The target was hydroxymyristoyl-ACP dehydratase from Treponema sp., an enzyme of bacterial fatty acid synthesis, represented here by a sequence that may cover only one domain.

Target sequence: MKTHSIDNEIVVDRSNASVTLELFIGKESDFFDGHFPQFKLIPAVGQFELISRFSKKYFGVSRSVFSIKRMKFSSPILPDSKLLMKLEHDSIKNLISFKMWSSSDEARVYSSGTFQAVKSDE

Starting design, a 74-residue minibinder: QSFRDFLEFLLEILEDFLEQYKGNKEIAKFIKRLIKKVEKYLKEEPHPNYAEIIESVEKDFQRLIDLMNKANSQ

Folding the sequences together gives this model.
């Protein structure tokens, strides 16, 4: 199942335990593309899908069924937004910490949080 | 289609959250109610007003996140 095809991210910074990505969420992306005019923005569920997708891509992990720590979704993402996503992976505590914010306004935070992650080898 | 993909992903999350919170009666009941609501919307496509459904589900999801955050901080 293809949910939202945003795979042209730019790696701004990367280490063994963290990655910072620049994303452009165009109005023609799967979120806004098609004949559902009611999707004027990316809500919290959509933001978490993006966070989950890139956590799996860059660290090979999925959310644990038994642990969510804290998440906050403060602002929706508008079409044609350029944003930054930072993911940090603590492989000892099995946690992903995330933050997404506007690349043009660092005070505009879209979401942040931490969830327990497991290796997504199956 | 974006609406179905949105609700199907949400359903996956809610089933995971239910397993996490099955020992918390208040939170588990909220999750079960939201799962049934999402399942109903998935079964009953097409809908006359997708915007109202998305807004209602988003509000419930935000409320659930608040409940979970409070429970985890204790």
């Amino acid at each position: 199942m293809k949910t939202h095809s945003i795979d042209n991210e730019i790696v701004v910074d990367r280490s063994n335990a963290s990655v910072t990505l620049e994303l452009f969420i165009g109005k023609e992306s799967d979120f806004f593309d098609g004949h559902f005019p009611q999707f004027k923005l990316i809500p919290a569920v959509g933001q978490f899908e993006l966070i989950s997708r890139f956590s799996k891509k860059y660290f090979g992990v999925s959310r644990s069924v038994f642990s969510i720590k804290r998440m906050k979704f403060s602002s929706p993402i508008l079409p044609d937004s350029k944003l930054l996503m930072k993911l940090e992976h603590d492989s000892i505590k099995n946690l992903i910490s995330f933050k997404m914010w506007s690349s043009s306004d660092e005070a505009r935070v879209y979401s942040s949080g931490t969830f327990q992650a497991v290796k997504s080898d199956e | 289609q974006s609406f179905r993909d949105f609700l199907e992903f949400l359903l996956e999350i809610l089933e995971d959250f239910l397993e996490q919170y099955k020992g918390n009666k208040e939170i588990a009941k909220f999750i079960k109610r939201l799962i049934k609501k999402v399942e109903k919307y998935l079964k009953e496509e097409p809908h006359p007003n997708y915007a109202e459904i998305i807004e209602s589900v988003e509000k419930d999801f935000q409320r659930l996140i608040d409940l979970m955050n409070k429970a985890n901080s204790q």

The site on the target comprised a helix bearing Ala44, Val45 and Phe48, a strand region from Phe66 to Phe73, and loops carrying Phe36, Phe39, Pro43 and Arg63 to Val65. The binder faced it with helices 1 and 3. Every structure and outcome described here was computed, and none was measured. Each mutant was compared with the baseline, the best design up to that point.

## Mutant 1: E58M and N69W

E58M with N69W was predicted to be strongly deleterious. In binder helix 3, Glu58 had hydrogen-bonded to the backbone of target Ala44, and Asn69 to that of target Met71. No reliable pose emerged, so the loss of these polar anchors was only a plausible explanation.

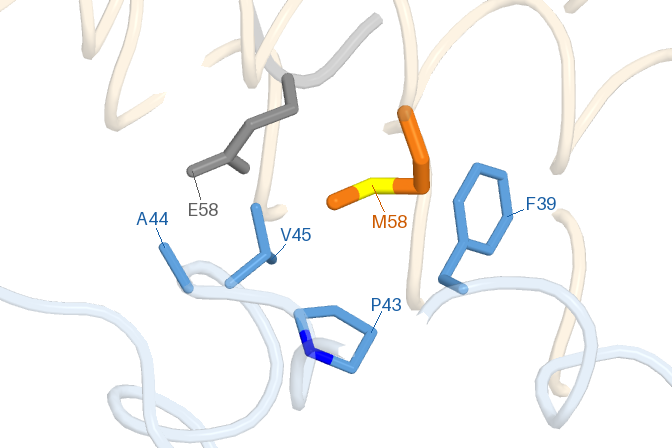
E58M beside target Phe39, Pro43, Ala44 and Val45, with the old side chain gray, the new one orange and target residues blue. The close-ups each come from a single predicted structure, whose polar contacts are dashed; only those that persist from model to model count as bonds in the text.

## Mutant 2: F9Y and N69K

The F9Y and N69K mutant was expected to be a much weaker binder. Phe9, in binder helix 1, had rested against target Val45, Phe48, Glu49 and Ser52. A hydroxyl may have suited this patch poorly, or lysine may have been repelled by target Arg70, but the complex was too uncertain to tell.

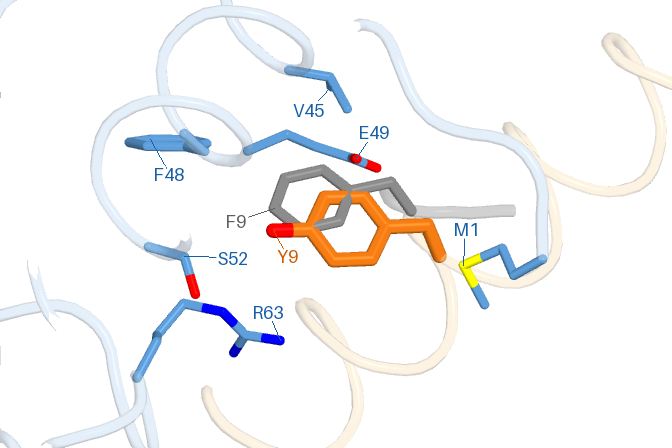
F9Y with target Val45, Phe48, Glu49 and Ser52.

## Mutant 3: E19L and F61I

With E19L and F61I, predicted binding was sharply reduced. Binder Glu19 had touched target Val65, while Phe61 had covered target Ala44 and Val45. The smaller, branched isoleucine perhaps filled that space less well, although no dependable pose was available.

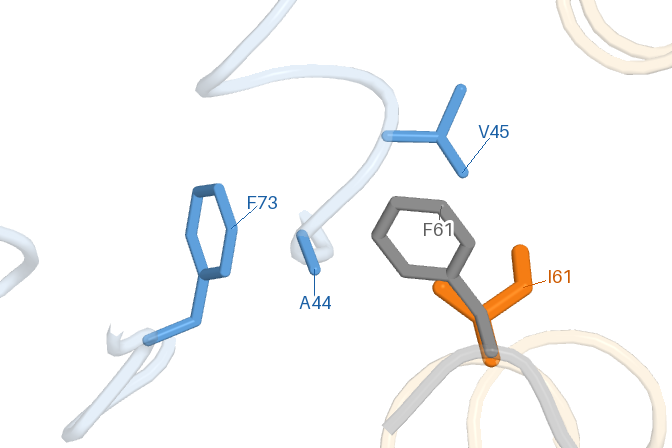
F61I with target Ala44, Val45 and Phe73.

## Mutant 4: D16G and Y50P

D16G with Y50P was predicted to be neutral and was not retained. Binder Gly16 lost the salt bridge to target Arg63 and only grazed Phe66, while Pro50 gave up tyrosine's packing on target Phe36 and Gln38. Either these contacts mattered little, or the two mutations offset each other.

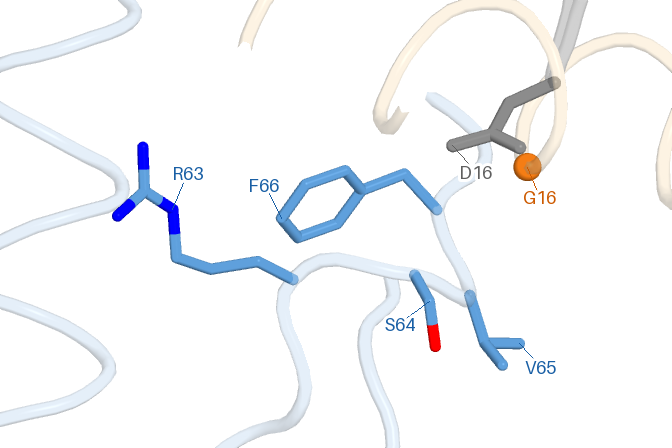
D16G with target Arg63, Ser64, Val65 and Phe66.

## Mutant 5: Q20V and N69E

The combination of Q20V and N69E underperformed badly in silico. Binder Val20 lay against target Val65 and Phe66 but lacked glutamine's hydrogen bond to the target Ile68 backbone. Glu69 preserved the contacts of asparagine, yet binder Gln62 and Asn72 lost bonds to the backbones of target Phe73 and Lys69, suggesting a looser hold on the strand.

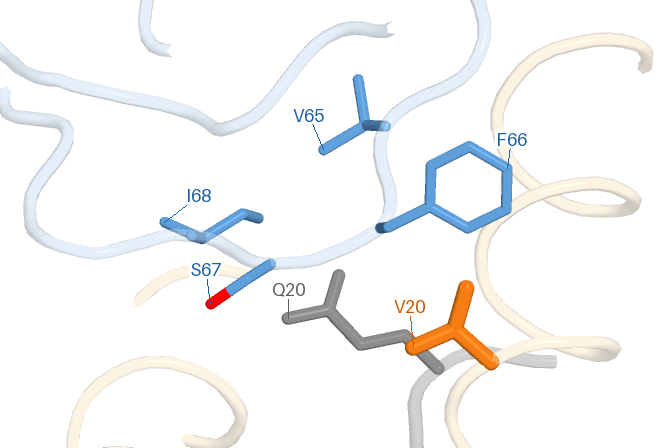
Q20V with target Val65, Phe66, Ser67 and Ile68.

## Mutant 6: E8L and E58M

E8L with E58M was predicted to bind far worse. Binder position 8 made no stable target contact in either form. Met58 packed against target Phe39, Pro43 and Val45 without bonding to Ala44, which suggested that nonpolar contact could not replace that hydrogen bond. Binder Asp16 also lost its salt bridge.

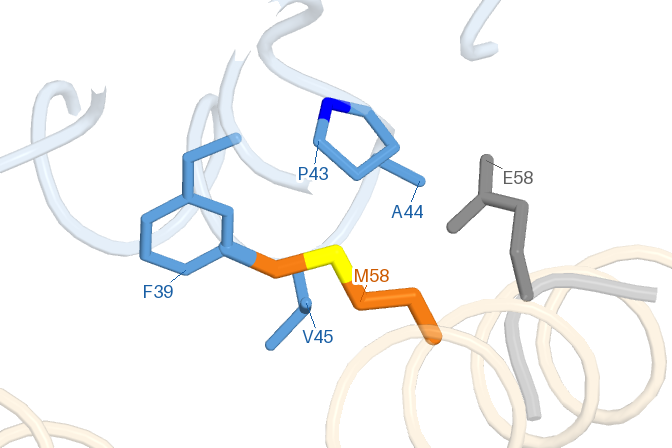
E58M with target Phe39, Pro43, Ala44 and Val45.

## Mutant 7: F6Y and E58L

Introducing F6Y and E58L greatly reduced predicted binding. Binder Phe6 had sat on target Phe39, Pro43 and Val45, whereas tyrosine kept only Phe39 and shifted toward Phe31 and Gly46. Leu58 met target Gln38 and Pro43 but, like methionine, could not hydrogen-bond to Ala44. Either change could have been responsible.

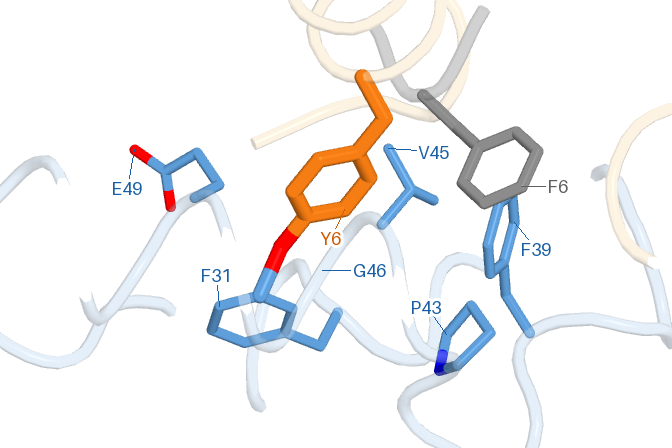
F6Y with target Phe31, Phe39, Pro43, Val45 and Gly46.

## Mutant 8: D16L and N69E

D16L paired with N69E was expected to give a far weaker binder. Leucine could not form the salt bridge to target Arg63, though glycine had been tolerated there. With no trustworthy pose the cause remained open, but every replacement of binder Asn69 so far had accompanied a large predicted loss.

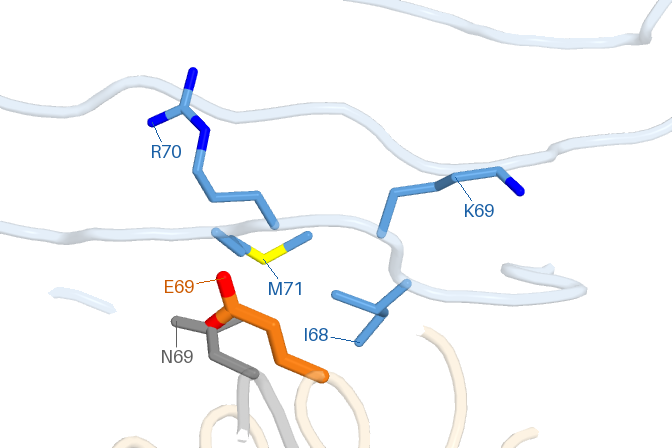
N69E with target Ile68, Lys69, Arg70 and Met71.

## Mutant 9: F17L and E58D

F17L with E58D outperformed the baseline in silico, and both mutations were carried forward. Binder Phe17 had touched only target Ile68, while leucine also reached Val65 and Ser67, and binder Tyr21 gained a hydrogen bond to the target Ile68 backbone. Asp58 bonded to the backbones of both target Ala44 and Val45. The shorter carboxylate probably suited the exposed amides at the start of the target helix, although the two contributions could not be separated.

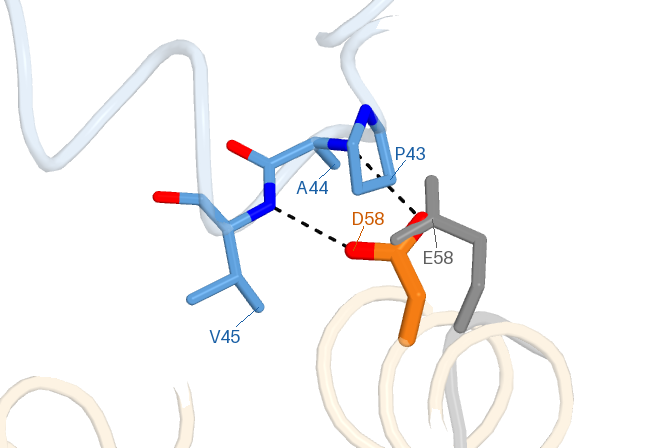
E58D with target Pro43, Ala44 and Val45.

## Mutant 10: L17E and Q62R

L17E with Q62R was predicted to bind worse. Binder Glu17 hydrogen-bonded to the target Ile68 backbone and touched Phe66, but lost leucine's contacts with Val65 and Ser67. Arg62 lay against target Ala44, as glutamine had. Placing a charge among nonpolar residues at position 17 may have cost more than the bond returned.

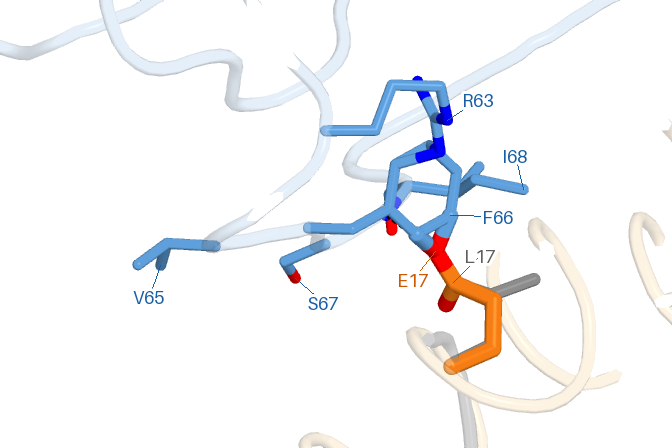
L17E with target Val65, Phe66, Ser67 and Ile68.

## Mutant 11: Q1L and I65V

After Q1L and I65V, predicted binding was essentially unchanged, and the baseline stood. Binder Gln1 had only brushed the target, whereas Leu1 packed against target Phe31 and Glu49 and bonded to Asp30 backbone to backbone. Val65 of the binder kept isoleucine's contact with target Met71. The added terminal contacts brought no evident net gain.

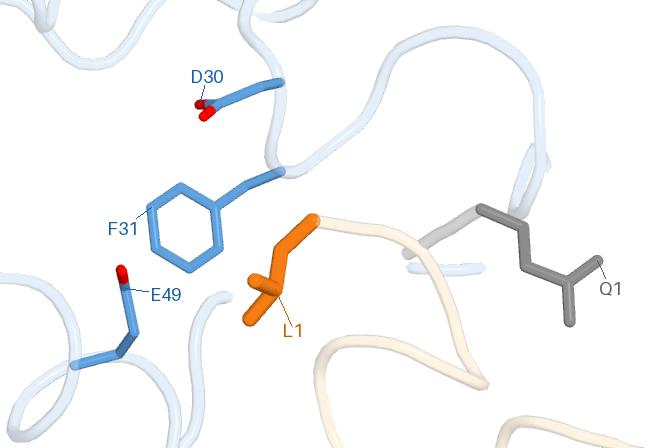
Q1L with target Asp30, Phe31 and Glu49, the old binder superimposed on the new pose.

## Mutant 12: F3L and Y50P

The F3L and Y50P mutant underperformed in silico. Binder Phe3 and Tyr50 had both leaned on target Phe36, and neither replacement held a stable target contact. Because Y50P had been tolerated earlier, the loss of Phe3, or of both rings together, seemed the likelier cause.

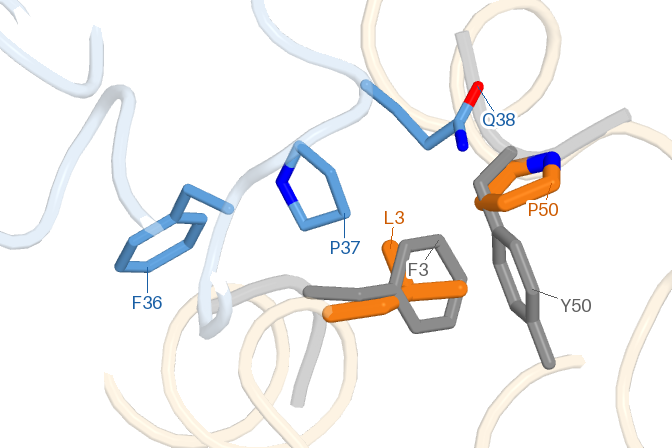
Y50P and F3L with target Phe36, Pro37 and Gln38.

## Mutant 13: I54W and D58M

I54W with D58M was predicted to be highly deleterious. Tryptophan may have been too bulky where binder Ile54 met target Phe39, and methionine could not reproduce the two backbone hydrogen bonds of Asp58. The pose was unresolved, but the outcome matched earlier nonpolar replacements at position 58.

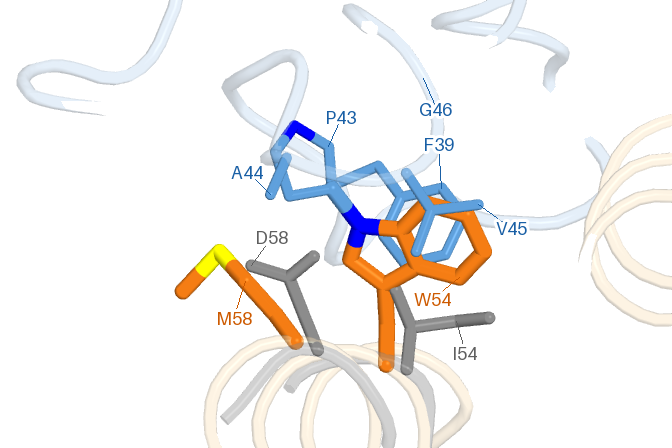
D58M and I54W with target Phe39, Pro43, Ala44 and Val45.

## Mutant 14: F3H and F61Y

Predicted binding fell steeply with F3H and F61Y. Binder Phe3 had contacted target Phe36, and Phe61 had contacted target Ala44, Val45 and Phe73. Both mutations brought polar atoms to nonpolar surfaces, a possible penalty that could not be examined without a credible pose.

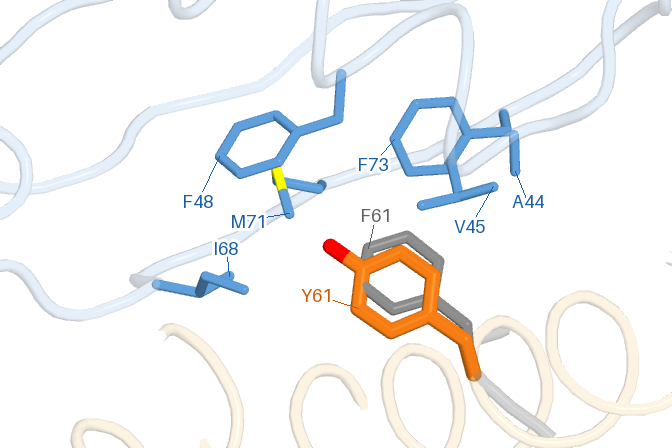
F61Y with target Ala44, Val45, Phe48 and Phe73.

## Mutant 15: Y50P and M68I

Y50P with M68I was predicted to be beneficial, and this mutant became the baseline. Binder Pro50 touched target Gln38 in place of Phe36 and Pro37, and binder Tyr21 gained contact with target Ser67. Isoleucine at binder position 68 packed against target Ile68, as methionine had. Its more rigid side chain may have helped, given the mixed history of Y50P, but the contacts offered no clear explanation.

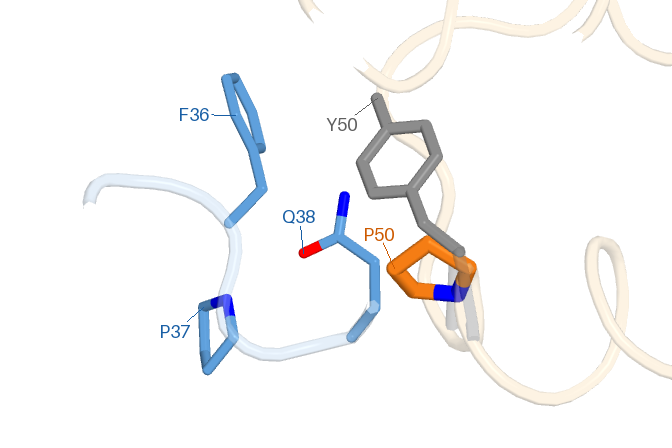
Y50P with target Phe36, Pro37 and Gln38.

## Mutant 16: I13L and D16I

The I13L and D16I mutant was expected to be a weaker binder. Binder Leu13 kept target Phe48 but lost Val65. Asp16 had by then been hydrogen-bonding to target Ser64, whereas isoleucine made no lasting contact. Binder Leu17, Gln20 and Tyr21 also shed contacts, suggesting that helix 1 sat less snugly.

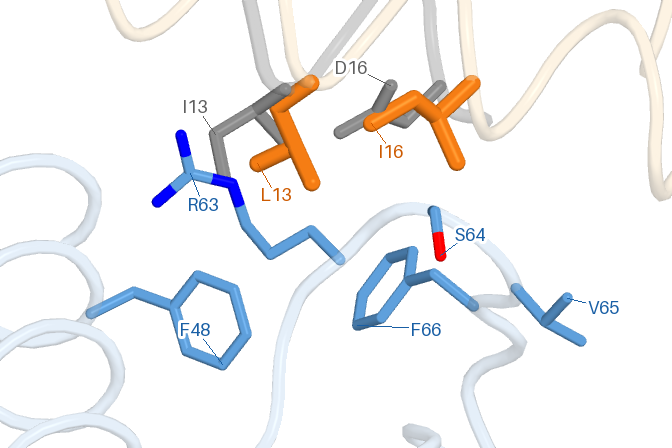
D16I and I13L with target Phe48, Arg63, Ser64 and Val65.

## Mutant 17: Q1D and F9M

Q1D with F9M reduced predicted binding. Neither residue at binder position 1 engaged the target consistently. Met9 retained target Val45 and Glu49 but lost Phe48, and the bond from binder Asp16 to target Ser64 disappeared. The loss of aromatic packing was the more likely cause.

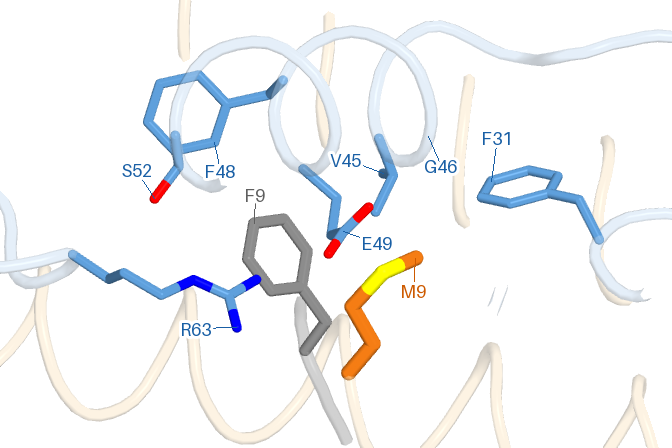
F9M with target Val45, Phe48 and Glu49.

## The resulting design

Mutant 15 was the best design overall. It carried F17L, Y50P, E58D and M68I, had a confidently modelled interface, and was predicted to bind far better than the starting design.

Final sequence: QSFRDFLEFLLEILEDLLEQYKGNKEIAKFIKRLIKKVEKYLKEEPHPNPAEIIESVDKDFQRLIDLINKANSQ

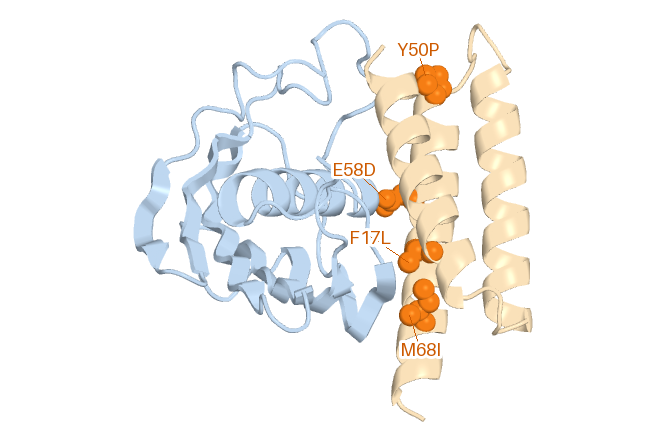
The final complex, with the target pale blue, the binder pale orange and side chains that differ from the start as orange spheres.

Since mutations came in pairs, preferences at single positions remained inferences. The predictions favored a nonpolar core around target Val45 and Phe48, supplied by binder Phe6, Phe9, Leu10, Ile13 and Phe61, with aliphatic residues at binder positions 17 and 68 against target Ile68. They also favored polar groups facing exposed target backbone: Asp58 at target Ala44 and Val45, and Tyr21, Asn69 and Asn72 along the strand from target Ile68 to Met71. Binder positions 1, 50 and 65 appeared more permissive.

The changes to avoid, according to the predictions, were nonpolar residues at binder positions 16 and 58, replacement of Asn69 or Gln20, a charge at position 17, and exchange of the phenylalanines at positions 3, 6, 9 and 61 for more polar or non-aromatic side chains.